Biochemist: The target is a GNAT family acetyltransferase from Weissella: MLTYKIDDEIYLSLPRPEIDSTALFKLINDSRNELIPWLPWVLKIKSIADERETLKRNTHSLDTTHSLNLVIWYKNEIVGSISLKNWDKNNKKIEIGYWLGTEFTGKGIMLRSLKGVCDLAFNKFEVHKIEIYVASDNHASNQIPKNTGFYLEAKLRDHALLFNRFHDENLWSLLDHEWRNQ

The starting design is a 74-residue minibinder: VTVEELAKRIKKLIKESEELKSPEGFQLKMRLEQLLEEVEELDEDDEEAIEDYDERIEYLAKKLKRIQEEEAAQ

Backbone model:
Amino acid sequence: MLTYKIDDEIYLSLPRPEIDSTALFKLINDSRNELIPWLPWVLKIKSIADERETLKRNTHSLDTTHSLNLVIWYKNEIVGSISLKNWDKNNKKIEIGYWLGTEFTGKGIMLRSLKGVCDLAFNKFEVHKIEIYVASDNHASNQIPKNTGFYLEAKLRDHALLFNRFHDENLWSLLDHEWRNQ
Amino acid sequence: VTVEELAKRIKKLIKESEELKSPEGFQLKMRLEQLLEEVEELDEDDEEAIEDYDERIEYLAKKLKRIQEEEAAQ
């Protein structure tokens, strides 16, 4: 299995639909109560087969593939996912999204993973700007871009419709020269 | 088609993928590197597997060309 190493404890991999779907589904299922308020797609993942199909779609999204979906490993266990999406090569921008299993929060895993993906985006993909959208009320998730050095660019009113309710989202951004000056 | 020929084609594609800057290009490189590991473990007598890998390599070669053209089209 090929990996992108972050540090001695953390590495990223491409998803393997037939192999990784069991562990990813278990992680989603064990974390469901914490993920659902922010991530509506979790409702659609009701089985290992649902997760396998999602991973296959992400692996085979050749027609619209402005994305890279990676599995996060911590001490050789699957603990979450981090994705680069909506790559806009003309404006040199990309969006990052992520989730972490509830039992693995508070260990600096997502902070370290985000830093590694920022390095990948700025140095390999040569983007100028990274964007992260986080529900304004998700205080724990907002700490991740904040502690990585992202700028709080905007609070977007009624930006997400989640369970028939509108929620504000924070737009966090980081520029290539800001990353290089850290 | 031999295992050696398959591996040689994959190594060439990996080298060509090094210049890609897109997330798709990065994903393609990782897939090619994984495919090389799998091909190097193939039984030369497993003709069905060799044919399957040959088709997968051709598919990825076409994807590489498409991504190269997209990146050049700025």

Where do they meet?

Structural biologist: Every structure and binding outcome here is a computational prediction rather than a measurement. The binder's second helix lies across a largely hydrophobic target surface that includes Leu2, Leu14, Leu68, Trp87, Leu120 and Phe125. The loop before that helix makes polar contacts with target Lys124 and Glu126.

Biochemist: Binder Glu24, early in helix 2, hydrogen-bonds to target Thr65. I only have budget for variants predicted to improve binding. Does p.Glu24Pro qualify?

Structural biologist: It qualifies; predicted binding goes up, and this becomes the parent sequence on which we build. Pro24 trades Thr65 for target Trp87. Proline is well tolerated in a helix's first turn, and probably stiffens it while offering the indole a nonpolar surface.

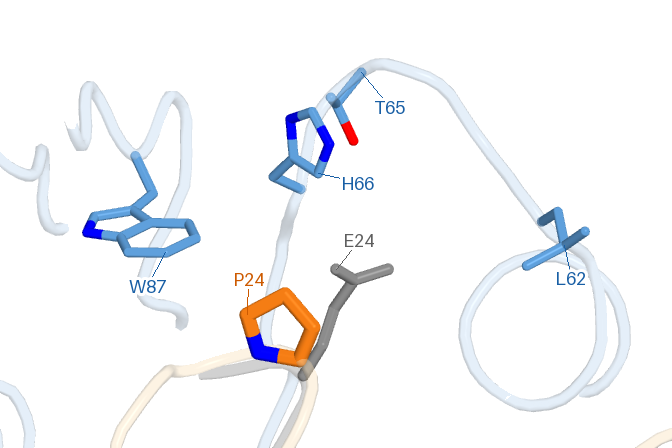
The p.Glu24Pro site, with the old side chain gray, the new one orange, and target Leu62, Thr65, His66 and Trp87 blue. Throughout, dashed lines are the polar contacts of just the one model drawn; some don't hold up in repeat predictions, and the text doesn't count them.

Biochemist: Binder Lys29, in helix 2, has no lasting target contact. Does p.Lys29Tyr weaken or strengthen the grip?

Structural biologist: It strengthens the modelled grip and is kept. Tyr29 rests against target Leu2, plausibly extending the hydrophobic interface, and binder Glu18 gains a backbone hydrogen bond to target Lys124.

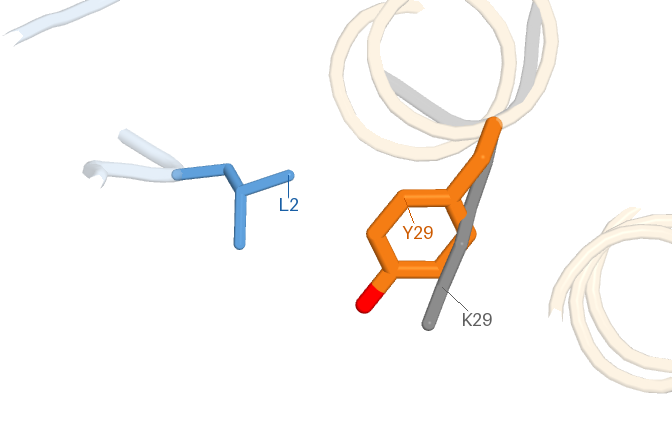
The p.Lys29Tyr mutation beside target Leu2.

Biochemist: Binder Pro24 touches target Trp87, while Met30, midway along helix 2, contacts target Leu2, Ser13, Leu14 and Leu70. Tighter or looser after p.Pro24His with p.Met30Tyr?

Structural biologist: Far looser in the prediction, so the parent sequence stays. His24 still meets Trp87, but Tyr30 reaches only Leu2 and Leu14, and binder Tyr29 loses Leu2. A rigid ring may fit less well than flexible methionine, although losing proline could also be responsible.

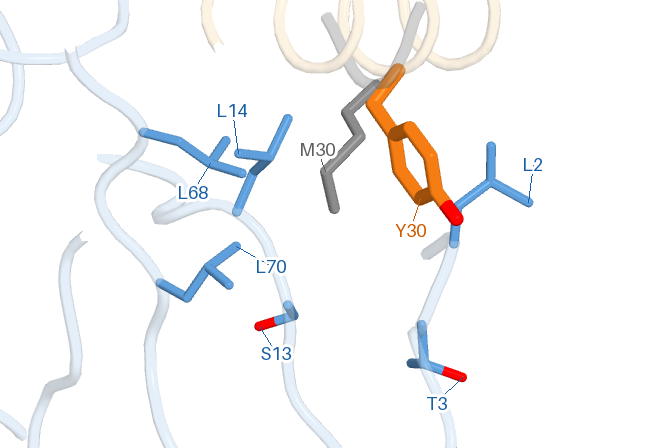
The p.Met30Tyr mutation among target Leu2, Ser13, Leu14 and Leu70.

Biochemist: Binder Gln27, in helix 2, touches target Leu68 and hydrogen-bonds to the backbone of target Thr59. Binder Lys63, in helix 3, touches target Leu62. What is your best estimate for p.Gln27Val with p.Lys63Val?

Structural biologist: Binding weakens greatly, by this prediction, and neither is kept. Val27 contacts target Leu62 and Leu68, and Val63 meets target Asp63. Valine's side chain cannot replace the hydrogen bond, a plausible cost, but the mutations' effects are not separated.

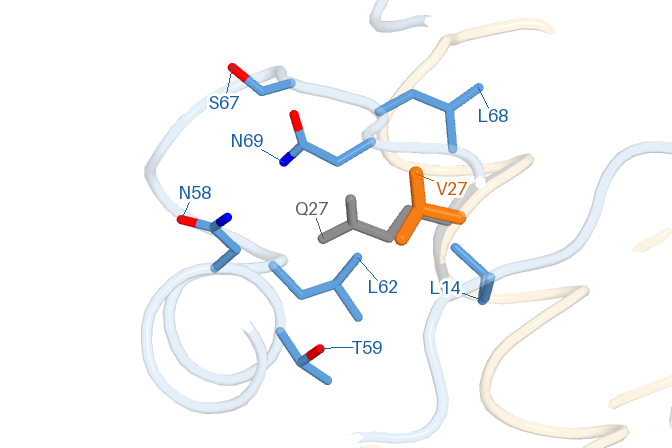
The p.Gln27Val mutation near target Thr59, Leu62 and Leu68.

Biochemist: Binder Glu37, in helix 2, hydrogen-bonds to the backbone of target Met1, and binder Tyr59, in helix 3, leans on target Leu62. Do p.Glu37Phe and p.Tyr59Phe together push affinity up or down?

Structural biologist: Down, as computed, so both are dropped. Neither phenylalanine holds a lasting target contact. The added hydrophobicity apparently finds no partner, and either lost interaction might matter.

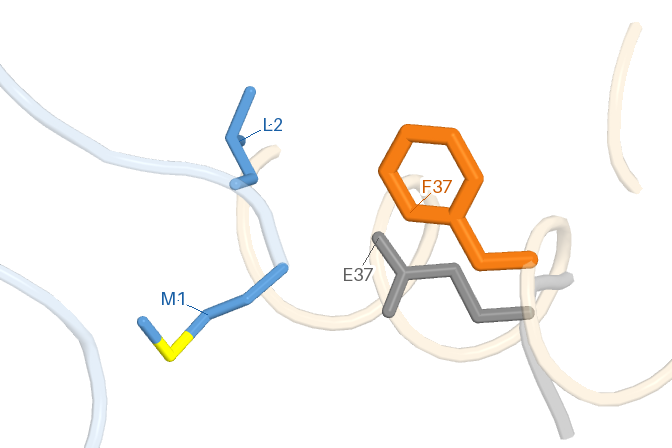
The p.Glu37Phe mutation with target Met1 and Leu2.

Biochemist: Binder Pro23 starts helix 2 against target Trp87 and Phe125. Claim: the p.Pro23Leu variant binds better than the parent sequence. Agree or disagree?

Structural biologist: Disagree; it is predicted to bind worse, so proline stays. Leucine keeps those partners and adds target His66, Ser67, Leu68 and Ile94, while binder Lys63 loses target Leu62. Proline's shape and rigidity may count for more than wider contact.

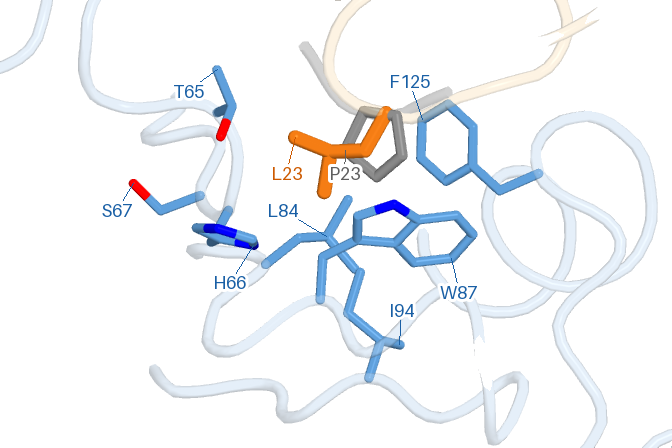
The p.Pro23Leu mutation among target His66, Trp87, Ile94 and Phe125.

Biochemist: Binder Phe26, in helix 2, nestles against target Leu68, Leu120 and Phe125. Does p.Phe26Tyr earn a place in my budget?

Structural biologist: It does; predicted binding rises, and it joins the parent sequence. The ring keeps the same partners. Binder Glu70 gains a backbone hydrogen bond to target Lys89, while binder Glu18 loses its bond to target Lys124. These contacts don't clearly explain the gain.

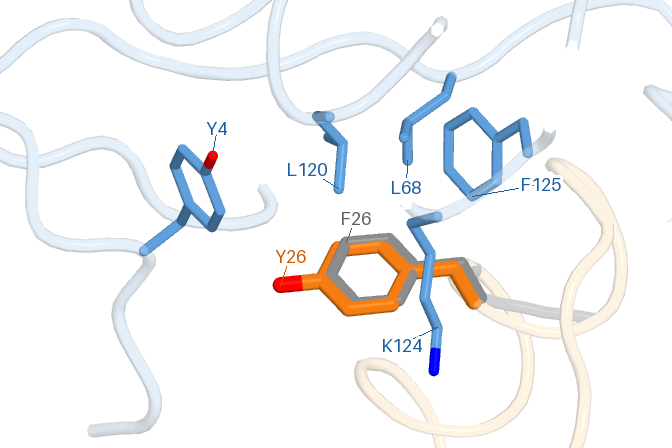
The p.Phe26Tyr mutation among target Leu68, Leu120 and Phe125.

Biochemist: Binder Leu20, in the loop, makes a backbone hydrogen bond to target Lys124. Does p.Leu20Ala weaken or strengthen the grip?

Structural biologist: Neither; the predicted grip is essentially unchanged, and leucine stays. Ala20 only grazes Lys124, but binder Tyr26 now touches it, and binder Gln27 gains target Leu14 and Asn69. The leucine side chain seems to contribute little.

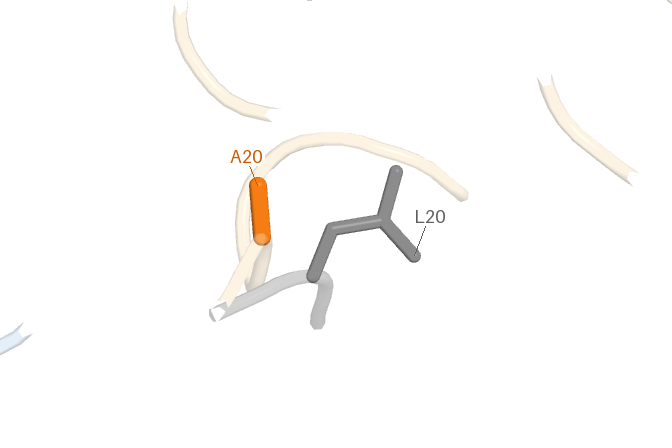
The p.Leu20Ala mutation, with no target residue near enough to draw.

Biochemist: Binder Arg31, in helix 2, lies against target His60. Tighter or looser after p.Arg31Ile?

Structural biologist: Looser, as modelled, so it is set aside. Ile31 merely brushes target Leu14 and Thr59, and binder Gln34 loses its hydrogen bond to the Leu14 backbone. The short, branched side chain probably lacks arginine's reach.

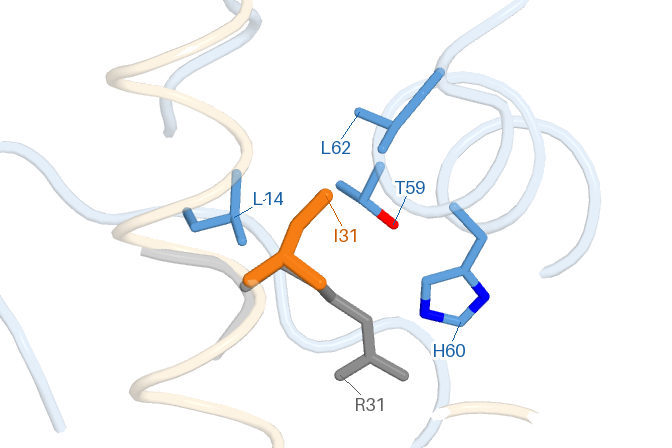
The p.Arg31Ile mutation near target Leu14, Thr59 and His60.

Biochemist: Binder Glu18, in helix 1, skims target Lys124, and binder Leu28, in helix 2, skims target Leu62. Would p.Glu18Tyr with p.Leu28Ile strengthen, weaken or preserve binding?

Structural biologist: Weaken it, by the computed estimate; neither carries forward. Tyr18 lies against Lys124 and makes a backbone hydrogen bond to it, while Ile28 has no stable partner. Binder Leu20 loses its bond to Lys124, and binder Gln34 its bonds to target Leu14 and Pro15. Those losses may outweigh the new contacts, though neither mutation can be singled out.

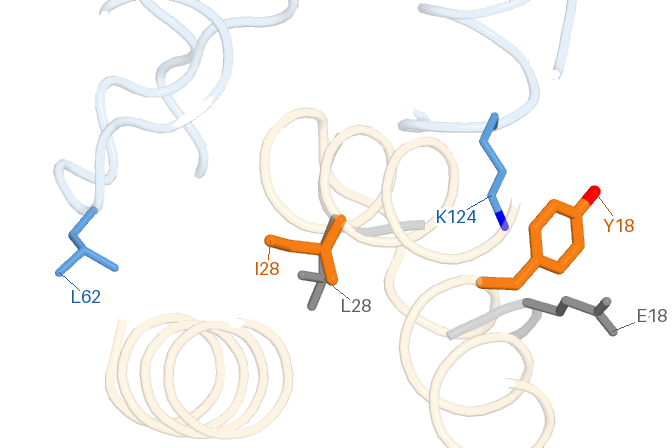
The p.Glu18Tyr and p.Leu28Ile mutations with target Leu62 and Lys124.

Biochemist: Binder Pro24 currently sits against target Thr65 and Trp87. Does p.Pro24Lys push affinity up or down?

Structural biologist: Predicted affinity goes far down, and proline remains. Lys24 instead contacts target Leu62 and His66, hydrogen-bonding to the Leu62 backbone. Farther along, binder Tyr29 loses target Leu2 and binder Gln34 loses its bonds to the target backbone, suggesting that proline helps seat the whole helix.

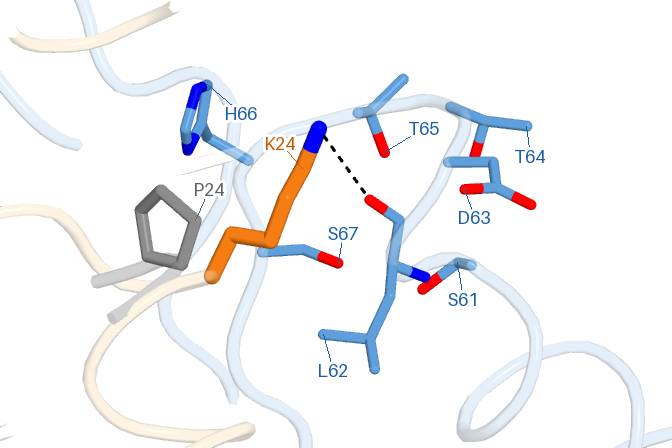
The p.Pro24Lys mutation near target Leu62, Thr65 and His66.

Biochemist: Binder Lys21, in the loop, lightly touches target Lys124, Phe125 and Glu126. Claim: p.Lys21Trp makes a better binder. Agree or disagree?

Structural biologist: Disagree; predicted binding is far worse, so lysine stays. The binder adopts a different pose, with Trp21 against target Leu2, Thr3, Tyr4, Leu14, Leu70 and Leu120. The indole may compete with helix 2 for that hydrophobic patch.

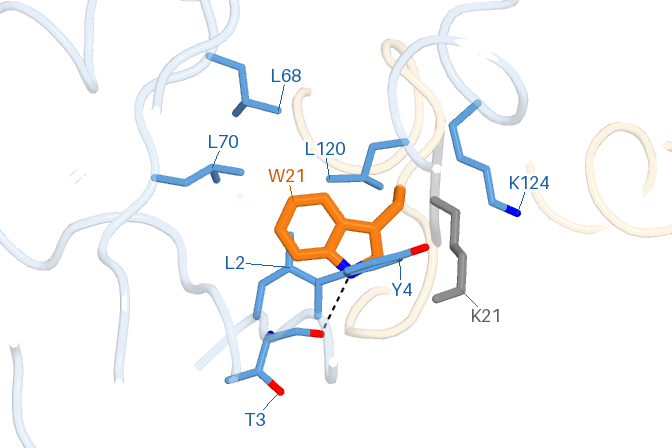
The p.Lys21Trp mutation near target Leu2, Tyr4 and Leu120, with the old binder laid onto the new pose.

Biochemist: Binder Tyr26 contacts target Leu68, Leu120 and Phe125. Does p.Tyr26Arg qualify for my budget?

Structural biologist: It doesn't; expected binding falls sharply, and tyrosine is retained. No reliable pose emerges, so I cannot assign new contacts. Putting a charge into this hydrophobic patch, in place of a ring, is probably costly.

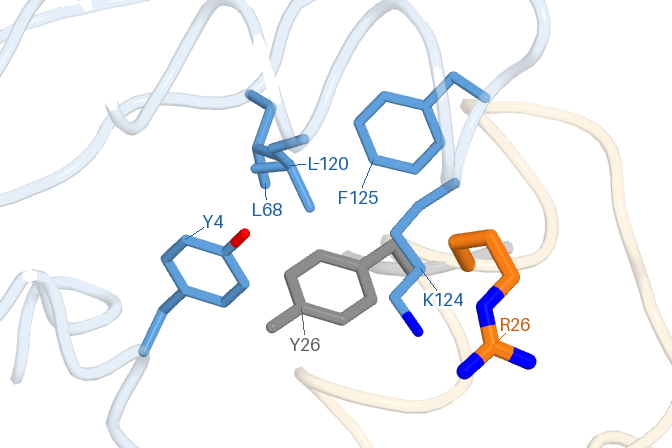
The p.Tyr26Arg mutation with target Leu68, Leu120 and Phe125.

Biochemist: In the parent sequence, binder Gln27 now just rests on target Leu68. Does p.Gln27Asp weaken or strengthen the grip?

Structural biologist: It greatly weakens the predicted grip and is discarded. Asp27 still touches Leu68, but binder Arg31 moves from target His60 to Thr59, and binder Gln34 loses its bonds to the target backbone. Nearby target carbonyls may disfavor a carboxylate, which cannot donate hydrogen bonds.

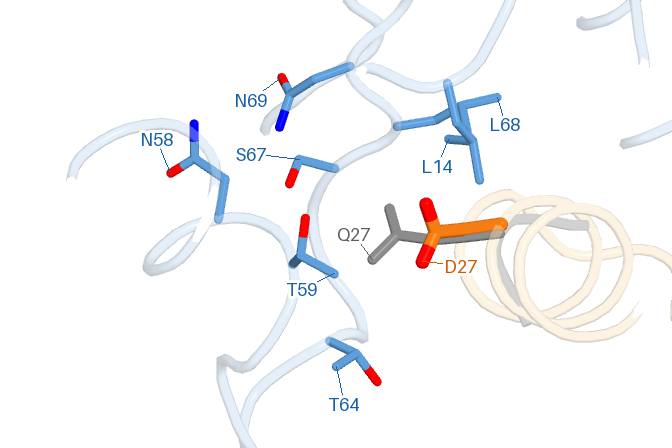
The p.Gln27Asp mutation near target Asn58, Thr59, Ser67 and Leu68.

Biochemist: Binder Gln27 again starts on target Leu68, and binder Glu33, in helix 2, touches target Leu2. Tighter or looser after p.Gln27Lys with p.Glu33Gly?

Structural biologist: Tighter, as predicted, and both enter the parent sequence. Lys27 hydrogen-bonds to the backbones of target Asn58, Ser61 and Ser67 and lies along target Thr59, Leu62 and Leu68. Gly33 hardly reaches Leu2. An ammonium group suits a cluster of carbonyls, which could explain the gain, but no variant isolates either mutation.

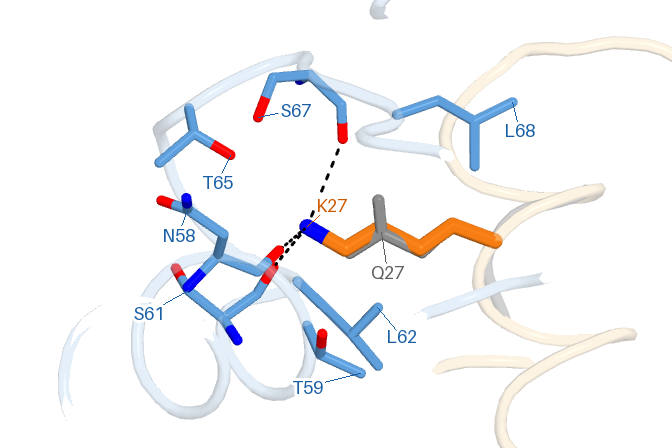
The p.Gln27Lys mutation among target Asn58, Ser61, Ser67 and Leu68.

Biochemist: Binder Glu70, late in helix 3, makes only glancing contact with target Lys89. What is your estimate for p.Glu70Leu?

Structural biologist: Binding is preserved, by this prediction, and the parent sequence stands. The leucine meets target Thr64 and Trp87, and binder Ala73 gains a backbone hydrogen bond to Lys89. These peripheral contacts apparently add little.

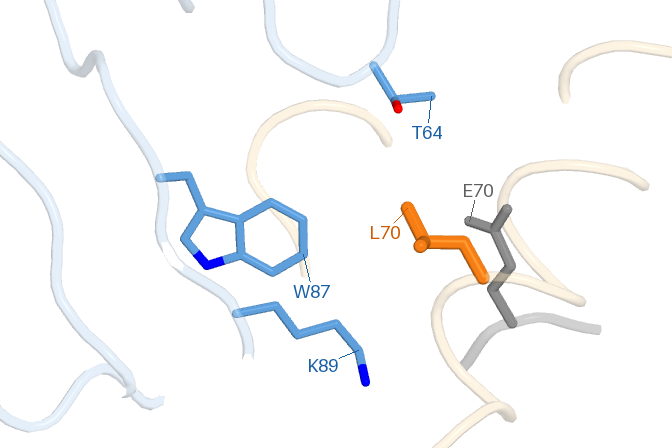
The p.Glu70Leu mutation near target Thr64, Trp87 and Lys89.

Biochemist: At that same glutamate beside target Lys89, does p.Glu70Gln push affinity up or down?

Structural biologist: Neither direction, as modelled, so glutamate stays. Gln70 finds no persistent partner, which suggests that the charge here is dispensable.

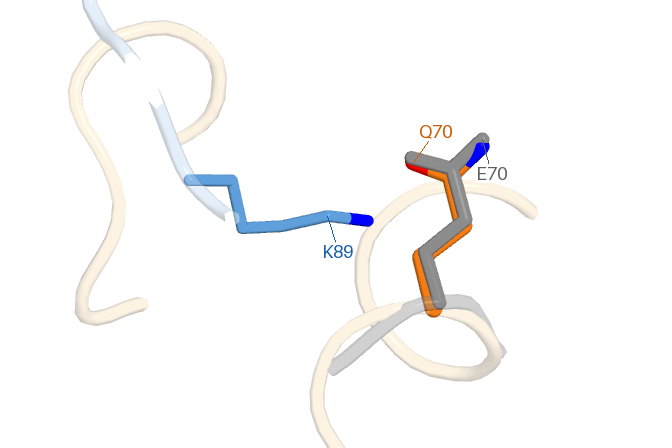
The p.Glu70Gln mutation with target Lys89.

Biochemist: Binder Tyr29 rests against target Leu2. Claim: p.Tyr29Phe improves on the parent sequence. Agree or disagree?

Structural biologist: Disagree; predicted binding is about equal, and tyrosine stays. Phe29 keeps the Leu2 contact, though binder Tyr26 loses target Lys124 and binder Lys27 its bond to target Ser67. The ring, rather than its hydroxyl, seems to be what matters.

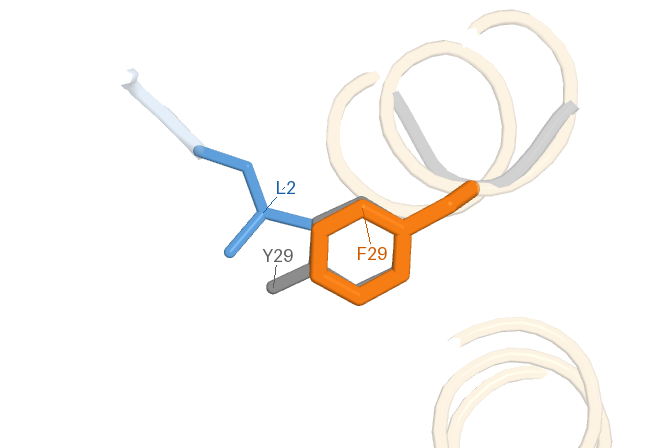
The p.Tyr29Phe mutation beside target Leu2.

Biochemist: Which design comes out best overall?

Structural biologist: The one carrying p.Glu24Pro, p.Phe26Tyr, p.Gln27Lys, p.Lys29Tyr and p.Glu33Gly, which has a confidently modelled interface and is predicted to bind far better than the start: VTVEELAKRIKKLIKESEELKSPPGYKLYMRLGQLLEEVEELDEDDEEAIEDYDERIEYLAKKLKRIQEEEAAQ

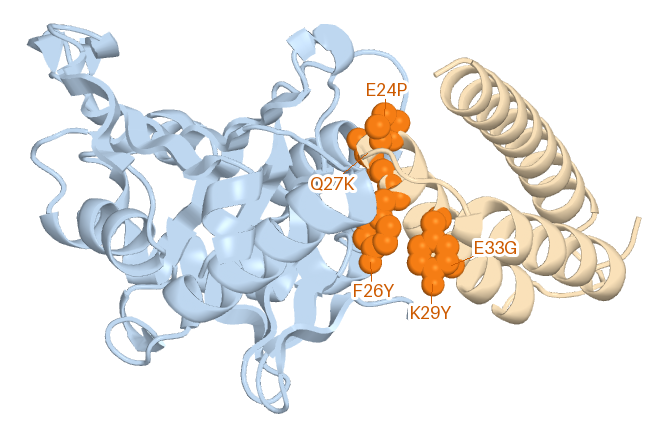
The final complex, with the target pale blue, the binder pale orange and side chains that differ from the start as orange spheres.

Biochemist: So what does this target want from a binder?

Structural biologist: The predictions favor an interface carried by helix 2, beginning with binder Pro23 and Pro24 against target Trp87. They favor an aromatic ring at binder position 26, preferably tyrosine, against target Leu120 and Phe125, and either tyrosine or phenylalanine at 29 over target Leu2. Flexible binder Met30 appears to suit target Leu14 and Leu70, although it is only changed alongside another residue.

On the polar side, they favor a long hydrogen-bond donor at binder position 27 for the target backbone at Asn58, Ser61 and Ser67, with lysine supported only in company with Gly33. Binder Arg31 supplies the reach to target His60. Binder Gln34 is never mutated, but its bonds to target Leu14 and Pro15 vanish in several poorer variants.

The predictions argue against replacing either proline, and against tryptophan at binder position 21, arginine at 26, aspartate at 27 or isoleucine at 31. Binder positions 20 and 70 tolerate the mutations tried. Extra contacts alone are a poor guide, especially when they disturb contacts elsewhere along the helix.